# Nanobody variants against a Streptomyces STAS domain-containing protein

Target, the STAS domain-containing protein: MTSPTSQDSSPGSLPVITPHGEFDYQTVPLLQTQIDTAVAIHGGVILDATDIAFTDSVFLTMLLATHQRSRLRIVNPSPKLARLLSTYGVDQVLHIYPTVHAARNA

Starting nanobody binder: QVQLQESGGGLVQAGGSLRLSCAASGFTYSAIIEGWYRQAPGKEREFVAIILSDGSTNYADSVKGRFTISRDNAKNTVYLQMNSLKPEDTAVYYCARADIQDMNQFDYWGQGTQVTVSS

The two are predicted to dock like this:
């Protein structure tokens, strides 16, 4: 048995995923797999966006799909990602926080 | 093959109402997000309203309380009910969508429909 270590399994505590680098059509599916696992186990995920360097509308679509089927909390998006979210009008629909601590206590 | 078609624009006096429609055809997947955006002459395109597949909505501050977005899934059509129209609402209105399972596809946009609000 090889259960992955989660940060906290108590009610209301969501696992944190911290992706790095650029996310496009080729790389989003790998992140989606991590997210799907967290959602299946915990009902949601905290996505720490601090080190996400590049995104496009494929990444946005993944965020929205995750939001609709689970509890998604997004932390510290870059100015470029924040602008993408605002341009599409989703910045007030998605749950965005300045820190992981804030995302856990929301 | 895939198409978004706006309709319902026109000339209306301030204080009046219009309902815009965005009929979608040729799409294989369900939309994850659908929305309305507008562009006035000499200005950048701006967000007006969105609806997500779970029914949640968001509106630009300038239209809150006056505009309502809704969806009829049986007709694959999104509506924008515009009440209490003001001259500053004059613009070309575009609908746009992204699909839930089309990871290769970016946003789809319609051709636009003109709304003109006279004082």
């Amino acid at each position: 048995m090889t259960s992955p270590t989660s940060q906290d399994s108590s009610p209301g505590s969501l696992p944190v995923i911290t992706p790095h680098g650029e996310f496009d059509y080729q790389t989003v599916p790998l992140l989606q797999t991590q997210i799907d696992t967290a959602v299946a186990i915990h009902g949601g995920v905290i996505l720490d966006a601090t080190d996400i360097a590049f995104t496009d509308s494929v990444f946005l679509t993944m965020l929205l799909a995750t939001h609709q089927r689970s509890r998604l909390r997004i932390v510290n998006p870059s100015p470029k990602l924040a602008r993408l979210l605002s341009t599409y009008g989703v910045d007030q629909v998605l749950h965005i926080y300045p820190t992981v601590h804030a995302a856990r206590n929301a | 093959q895939v198409q978004l078609q706006e309709s319902g624009g026109g000339l209306v006096q301030a204080g009046g109402s219009l309902r815009l429609s965005c009929a979608a055809s040729g799409f294989t997947y369900s939309a994850i997000i659908e929305g309305w955006y507008r562009q006035a002459p000499g200005k950048e395109r701006e967000f007006v309203a969105i609806i997500l597949s779970d029914g949640s909505t968001n509106y630009a501050d300038s239209v809150k309380g006056r505009f309502t977005i809704s969806r009829d899934n049986a007709k694959n059509t999104v509506y924008l009910q515009m009440n209490s129209l003001k001259p500053e609402d004059t613009a070309v209105y575009y609908c746009a969508r992204a699909d839930i399972q089309d990871m290769n596809q970016f946003d789809y946009w319609g051709q636009g429909t003109q709304v003109t609000v006279s004082s």

The site was largely helical, centred on target residues Ser57 to Gln68 and Ser86 to Val93. The binder's CDR1 lay against target Leu64, Ala65 and Gln68, while CDR2 covered Val90 and Val93. CDR3 reached target Tyr25 and shared Tyr88 with the binder's framework.

All structures and binding effects here are computed estimates that experiments would have to confirm. Each round applied one or more swaps to the baseline, the best design up to that point.

## Round 1: F106G

Binder Phe106, in CDR3, only grazed target Asp56, Ser57 and Val58. With F106G, binding was expected to increase over the start, and the variant became the baseline.

Gly106 made little contact itself, but binder Asp107 now packed against target Ser57, and binder Trp109 against target Tyr88. Glycine probably gave the loop the room or flexibility to seat these neighbours.

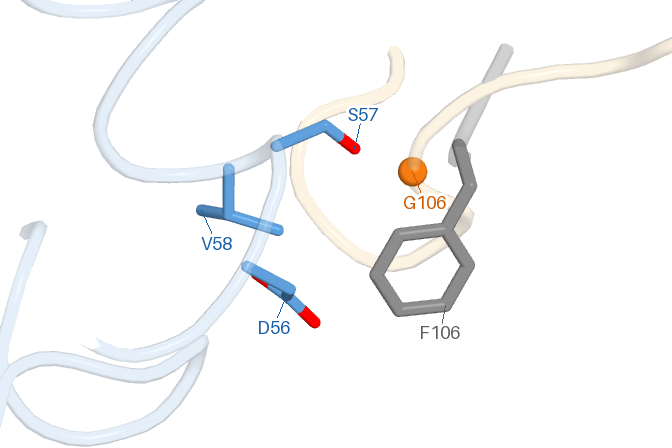
F106G beside target Asp56, Ser57 and Val58, with the old side chain gray, the new residue orange and target residues blue. In every panel, a dashed line is a polar contact in that particular model; only those that persist from model to model count as bonds in the text.

## Round 2: N58G

In CDR2, binder Asn58 hydrogen-bonded to the target's Gly89 backbone and rested on Val93. The N58G variant's predicted affinity was roughly maintained, so the baseline stood.

Gly58 merely brushed the target. Binder Phe47 and Leu52 gained packing while Asp107 and Trp109 lost some, and these changes may have balanced out.

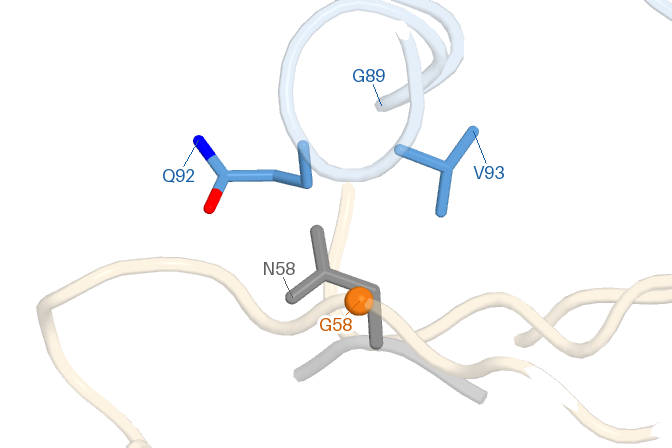
N58G with target Gly89, Gln92 and Val93.

## Round 3: I50T and D107G

Binder Ile50, in CDR2, lay against target Val90. Binder Asp107 packed against target Ser57 and Tyr88 and hydrogen-bonded to both. Together, I50T and D107G rendered the binder far less potent in the prediction, and both were dropped.

The variant could not be placed reliably on the target. Losing hydrophobic surface at one position and the whole side chain at the other may have loosened two anchors, though their effects could not be separated.

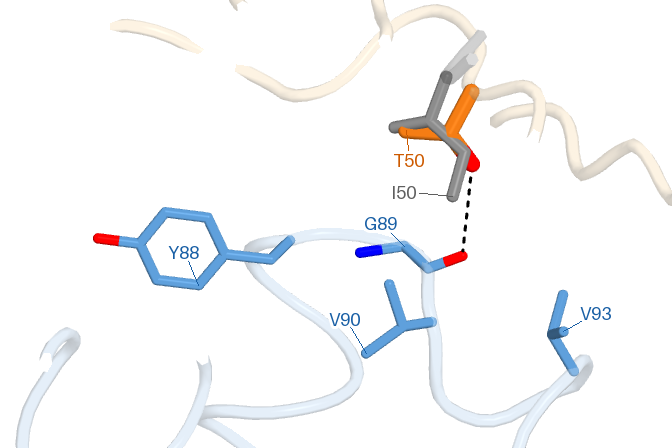
I50T with target Tyr88, Gly89, Val90 and Val93.

## Round 4: N58A and D107F

Both original binder residues made hydrogen bonds, Asn58 to target Gly89 and Asp107 to target Ser57 and Tyr88. With N58A and D107F, binding was expected to increase greatly, and both entered the baseline.

Binder Phe107 packed against target Ser57 and Tyr88, and binder Phe47 also reached that tyrosine. Target Gln92 met binder Ala58 and formed a backbone hydrogen bond with binder Tyr59. Binder Met103 moved from target Val58 to Thr61. An aromatic ring plausibly suited this surface better than a carboxylate, which is costly to bury, but this round isolated neither swap.

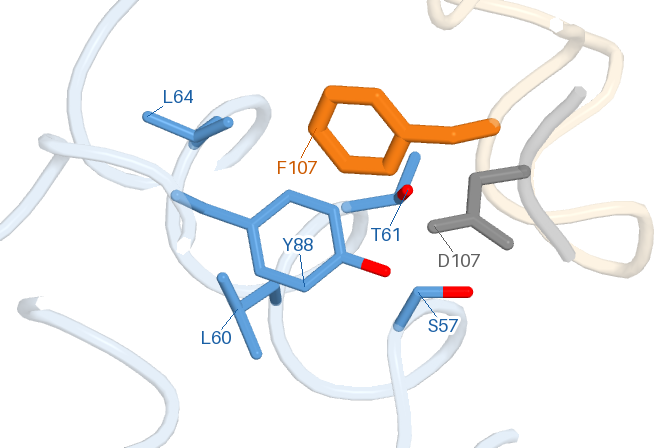
D107F among target Ser57, Leu60, Thr61, Leu64 and Tyr88.

## Round 5: G106L

Binder Gly106 skimmed target Ser57, Val58 and Thr61. The G106L variant's computed affinity decreased, and glycine stayed.

Leu106 packed against target Ser57 and Val58, but binder Met103 lost target Thr61. The added bulk seemed to disturb the loop more than its contacts repaid.

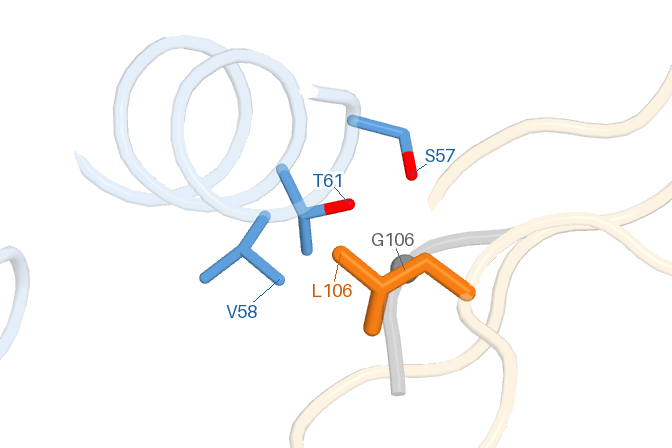
G106L beside target Ser57, Val58 and Thr61.

## Round 6: F107N

Binder Phe107 rested against target Ser57 and Tyr88. F107N was predicted to render the binder much less potent and was not kept.

Asn107 touched and hydrogen-bonded to target Tyr88, yet binder Phe47 and Trp109 both lost their packing there. A small polar group apparently could not hold the aromatic cluster together.

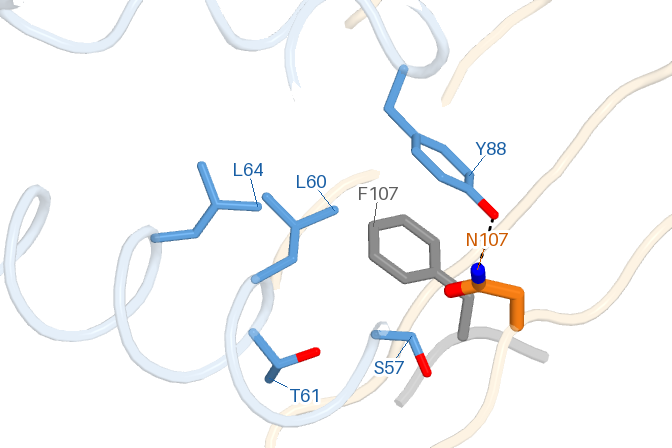
F107N among target Ser57, Leu60, Thr61, Leu64 and Tyr88.

## Round 7: M103G and G106L

In CDR3, binder Met103 lay on target Thr61 and Ala65, while binder Gly106 made only glancing contact. With M103G and G106L, binding was expected to decrease sharply, leaving the baseline unchanged.

The binder shifted, Gly103 found no stable contact, and Leu106 only grazed target Ser57. Binder Ile32 also lost target Ala65. Since G106L alone had cost less, removing the methionine probably added to the loss.

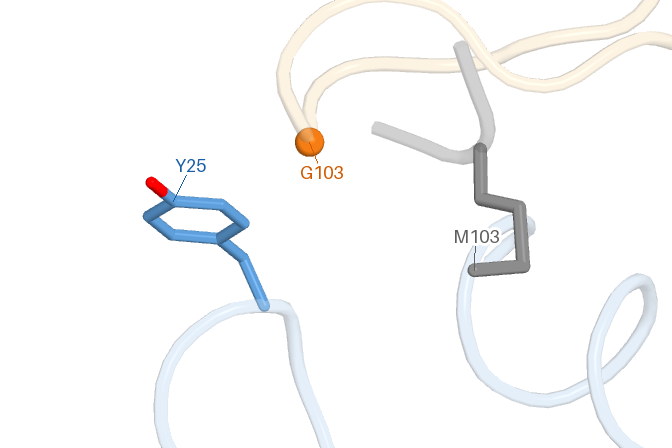
M103G with target Tyr25, the old binder overlaid on the new pose.

## Round 8: N104F

Binder Asn104, in CDR3, scarcely reached target Tyr25, Pro29 and Val58. The N104F variant's predicted affinity increased, and the swap joined the baseline.

Phe104 packed against target Val28, Pro29 and Val58. Its ring likely covered a nonpolar patch that the shorter, polar amide had left exposed.

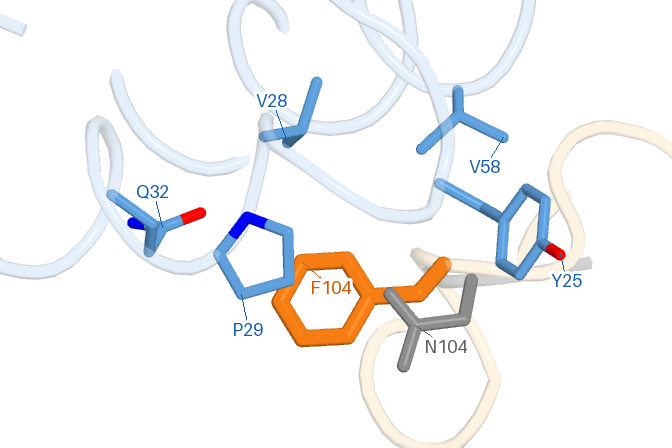
N104F with target Tyr25, Val28, Pro29, Gln32 and Val58.

## Round 9: I33W and F107Y

Binder Ile33, in CDR1, contacted target Leu64, and binder Phe107 contacted target Ser57 and Tyr88. As modelled, I33W with F107Y rendered the binder far less potent, and neither was retained.

The binder changed position, with Trp33 still on target Leu64 but Tyr107 lacking any steady contact. The bulky indole, the added hydroxyl or both may have been too much for the original fit.

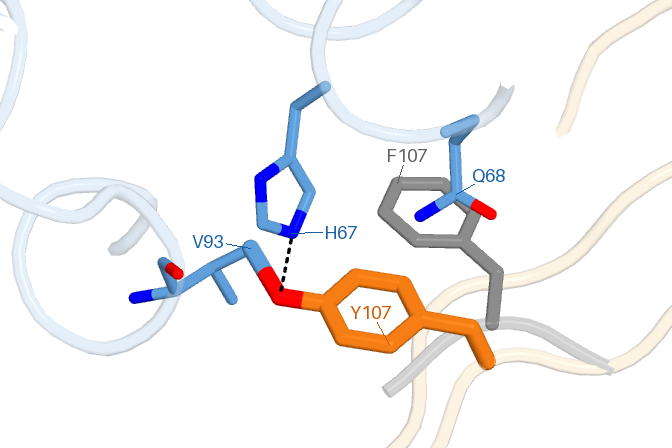
F107Y with target His67, Gln68 and Val93, the old binder overlaid on the new pose.

## Round 10: I32L and M103P

Binder Ile32, in CDR1, sat on target Leu64 and Ala65, and binder Met103 on target Gln32 and Thr61. With I32L and M103P, binding was expected to decrease, so the baseline held.

Leu32 added target Gln68, while Pro103 lost target Gln32 but kept Thr61 and gained a backbone hydrogen bond there. Binder Phe107 added target Leu60 and Thr61. These mostly richer contacts did not explain the decline, though proline may have strained the loop.

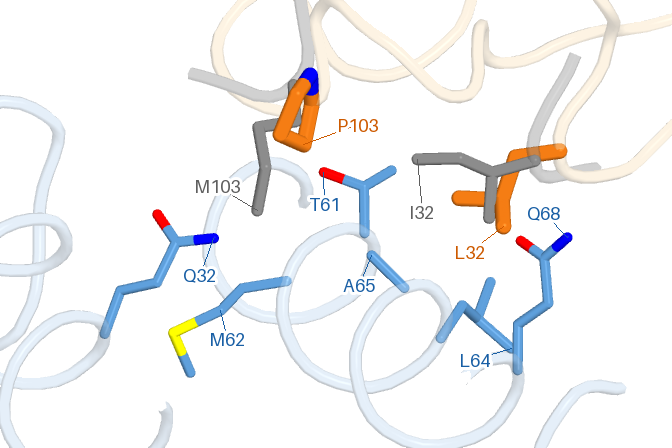
I32L and M103P with target Gln32, Thr61, Leu64, Ala65 and Gln68.

## Round 11: G106A

Binder Gly106 remained in light contact with target Ser57, Val58 and Thr61. The G106A variant's modelled affinity decreased, and the swap was set aside.

Ala106 hardly engaged the target. Binder Phe107 gained target Leu60, while binder Ile32 lost target Ala65. That even a methyl group was unfavorable suggested a need for glycine's backbone freedom.

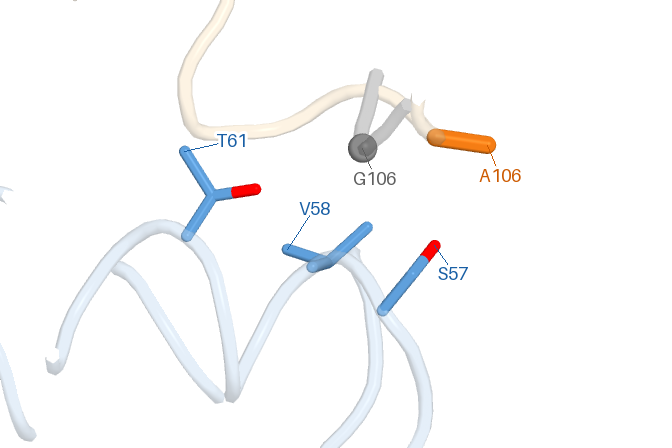
G106A beside target Ser57, Val58 and Thr61.

## Round 12: G106L

Leucine again replaced binder Gly106, at the edge of target Ser57, Val58 and Thr61, this time with binder Phe104 present. G106L was predicted to render the binder far less potent and was discarded.

Leu106 packed against target Ser57, but binder Met103 lost target Thr61, and binder Phe104 lost target Val28 and Val58. The penalty probably exceeded that of round 5 because the loop now had more packing to lose.

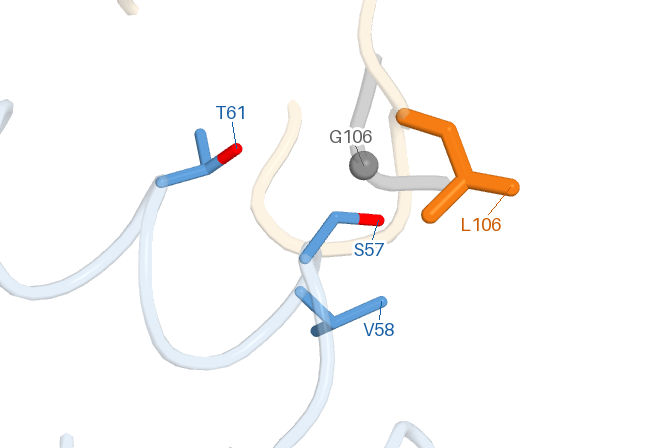
G106L with target Ser57, Val58 and Thr61.

## Round 13: L52V

Binder Leu52, in CDR2, leaned on target Val93. With L52V, binding was expected to decrease, and leucine was retained.

Val52 still met target Val93, so the contacts offered no clear explanation. The shorter side chain may have filled the space less snugly.

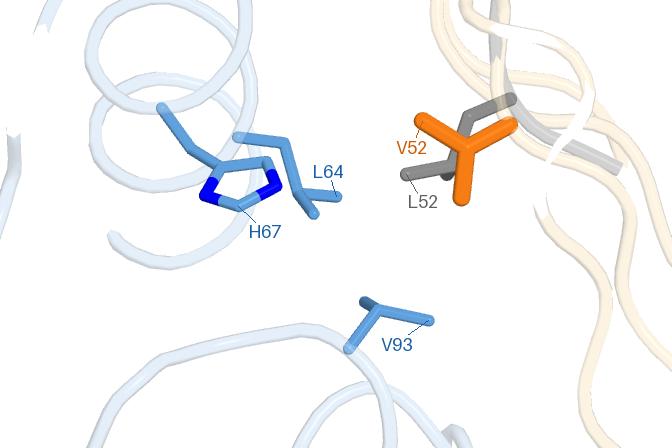
L52V near target Leu64, His67 and Val93.

## Round 14: I50L

Binder Ile50 covered target Val90 and Val93. The I50L variant's computed affinity was about level, and the baseline kept isoleucine.

Leu50 packed against target Gly89 and Val90, suggesting that a similarly sized hydrophobic side chain could do the same job.

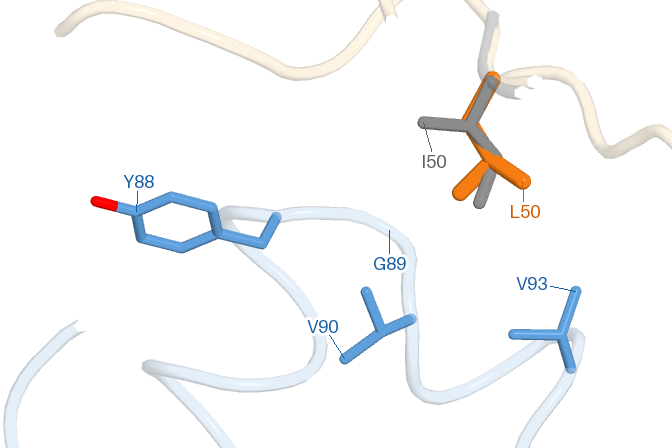
I50L with target Tyr88, Gly89, Val90 and Val93.

## Round 15: S53P

Binder Ser53, in CDR2, hydrogen-bonded to target Gln68. S53P left the binder's predicted potency about the same and was not carried forward.

Pro53 packed against target Gln68 instead, and binder Met103 lost target Thr61. The new packing may have offset the lost interactions.

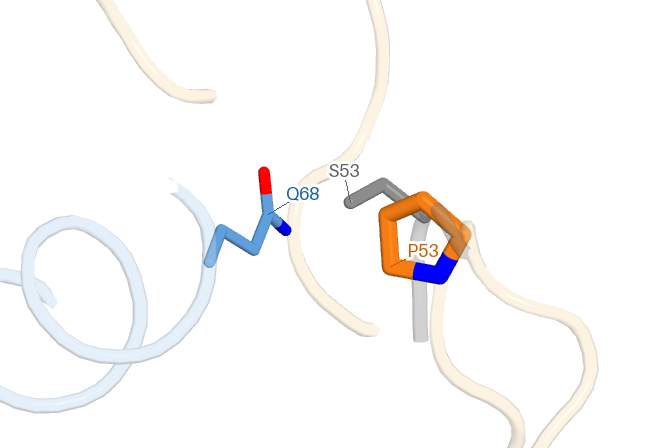
S53P beside target Gln68.

## Round 16: F107I

The ring of binder Phe107 lay against target Ser57 and Tyr88. With F107I, binding was expected to decrease, and phenylalanine stayed.

Ile107 kept both partners, and binder Met103 gained a backbone hydrogen bond to target Thr61. The contacts alone did not account for the drop, but a branched aliphatic group probably matched the tyrosine less well than a flat ring.

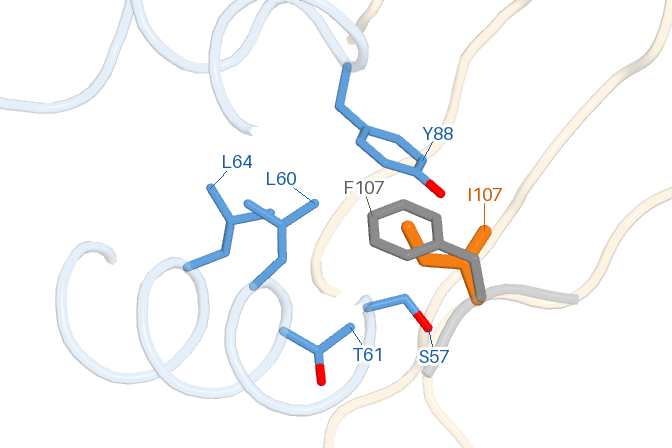
F107I among target Ser57, Leu60, Thr61, Leu64 and Tyr88.

## Final design

The best design was the round 8 variant, carrying N58A, N104F, F106G and D107F. It was predicted to bind far better than the start, with a confidently modelled interface.

Final sequence: QVQLQESGGGLVQAGGSLRLSCAASGFTYSAIIEGWYRQAPGKEREFVAIILSDGSTAYADSVKGRFTISRDNAKNTVYLQMNSLKPEDTAVYYCARADIQDMFQGFYWGQGTQVTVSS

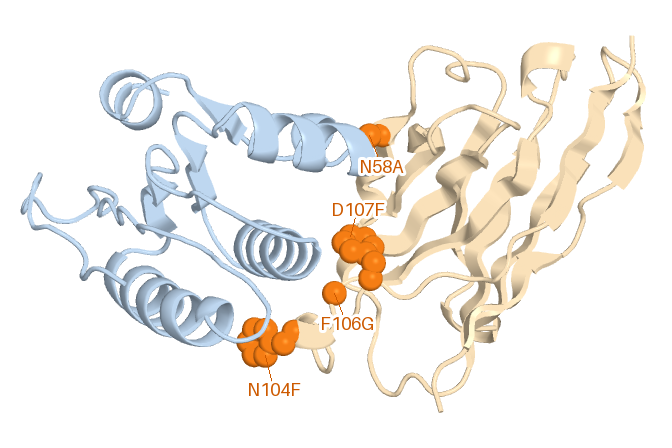
The final complex, with the target pale blue, the binder pale orange and side chains that differ from the start as orange spheres.

## What this target wants from a binder

The predictions favored hydrophobic packing from CDR3. Binder Phe107 joined framework Tyr37, Phe47 and Trp109 around target Tyr88, and binder Phe104 covered target Val28, Pro29 and Val58. Glycine was preferred at binder position 106, probably to let those rings and Met103 settle.

Elsewhere, the favored design placed binder Ile32 and Ile33 on target Leu64. The target's Val90 and Val93 patch accepted isoleucine or leucine at binder position 50 and preferred leucine to valine at 52. Side-chain hydrogen bonds from binder positions 53 and 58 appeared dispensable.

The predictions argued against adding a side chain at binder position 106 or placing a small polar or aliphatic one at 107. They also disfavored I50T, I33W, F107Y, I32L and glycine or proline at 103, although these appeared only in paired swaps and their individual costs remained uncertain.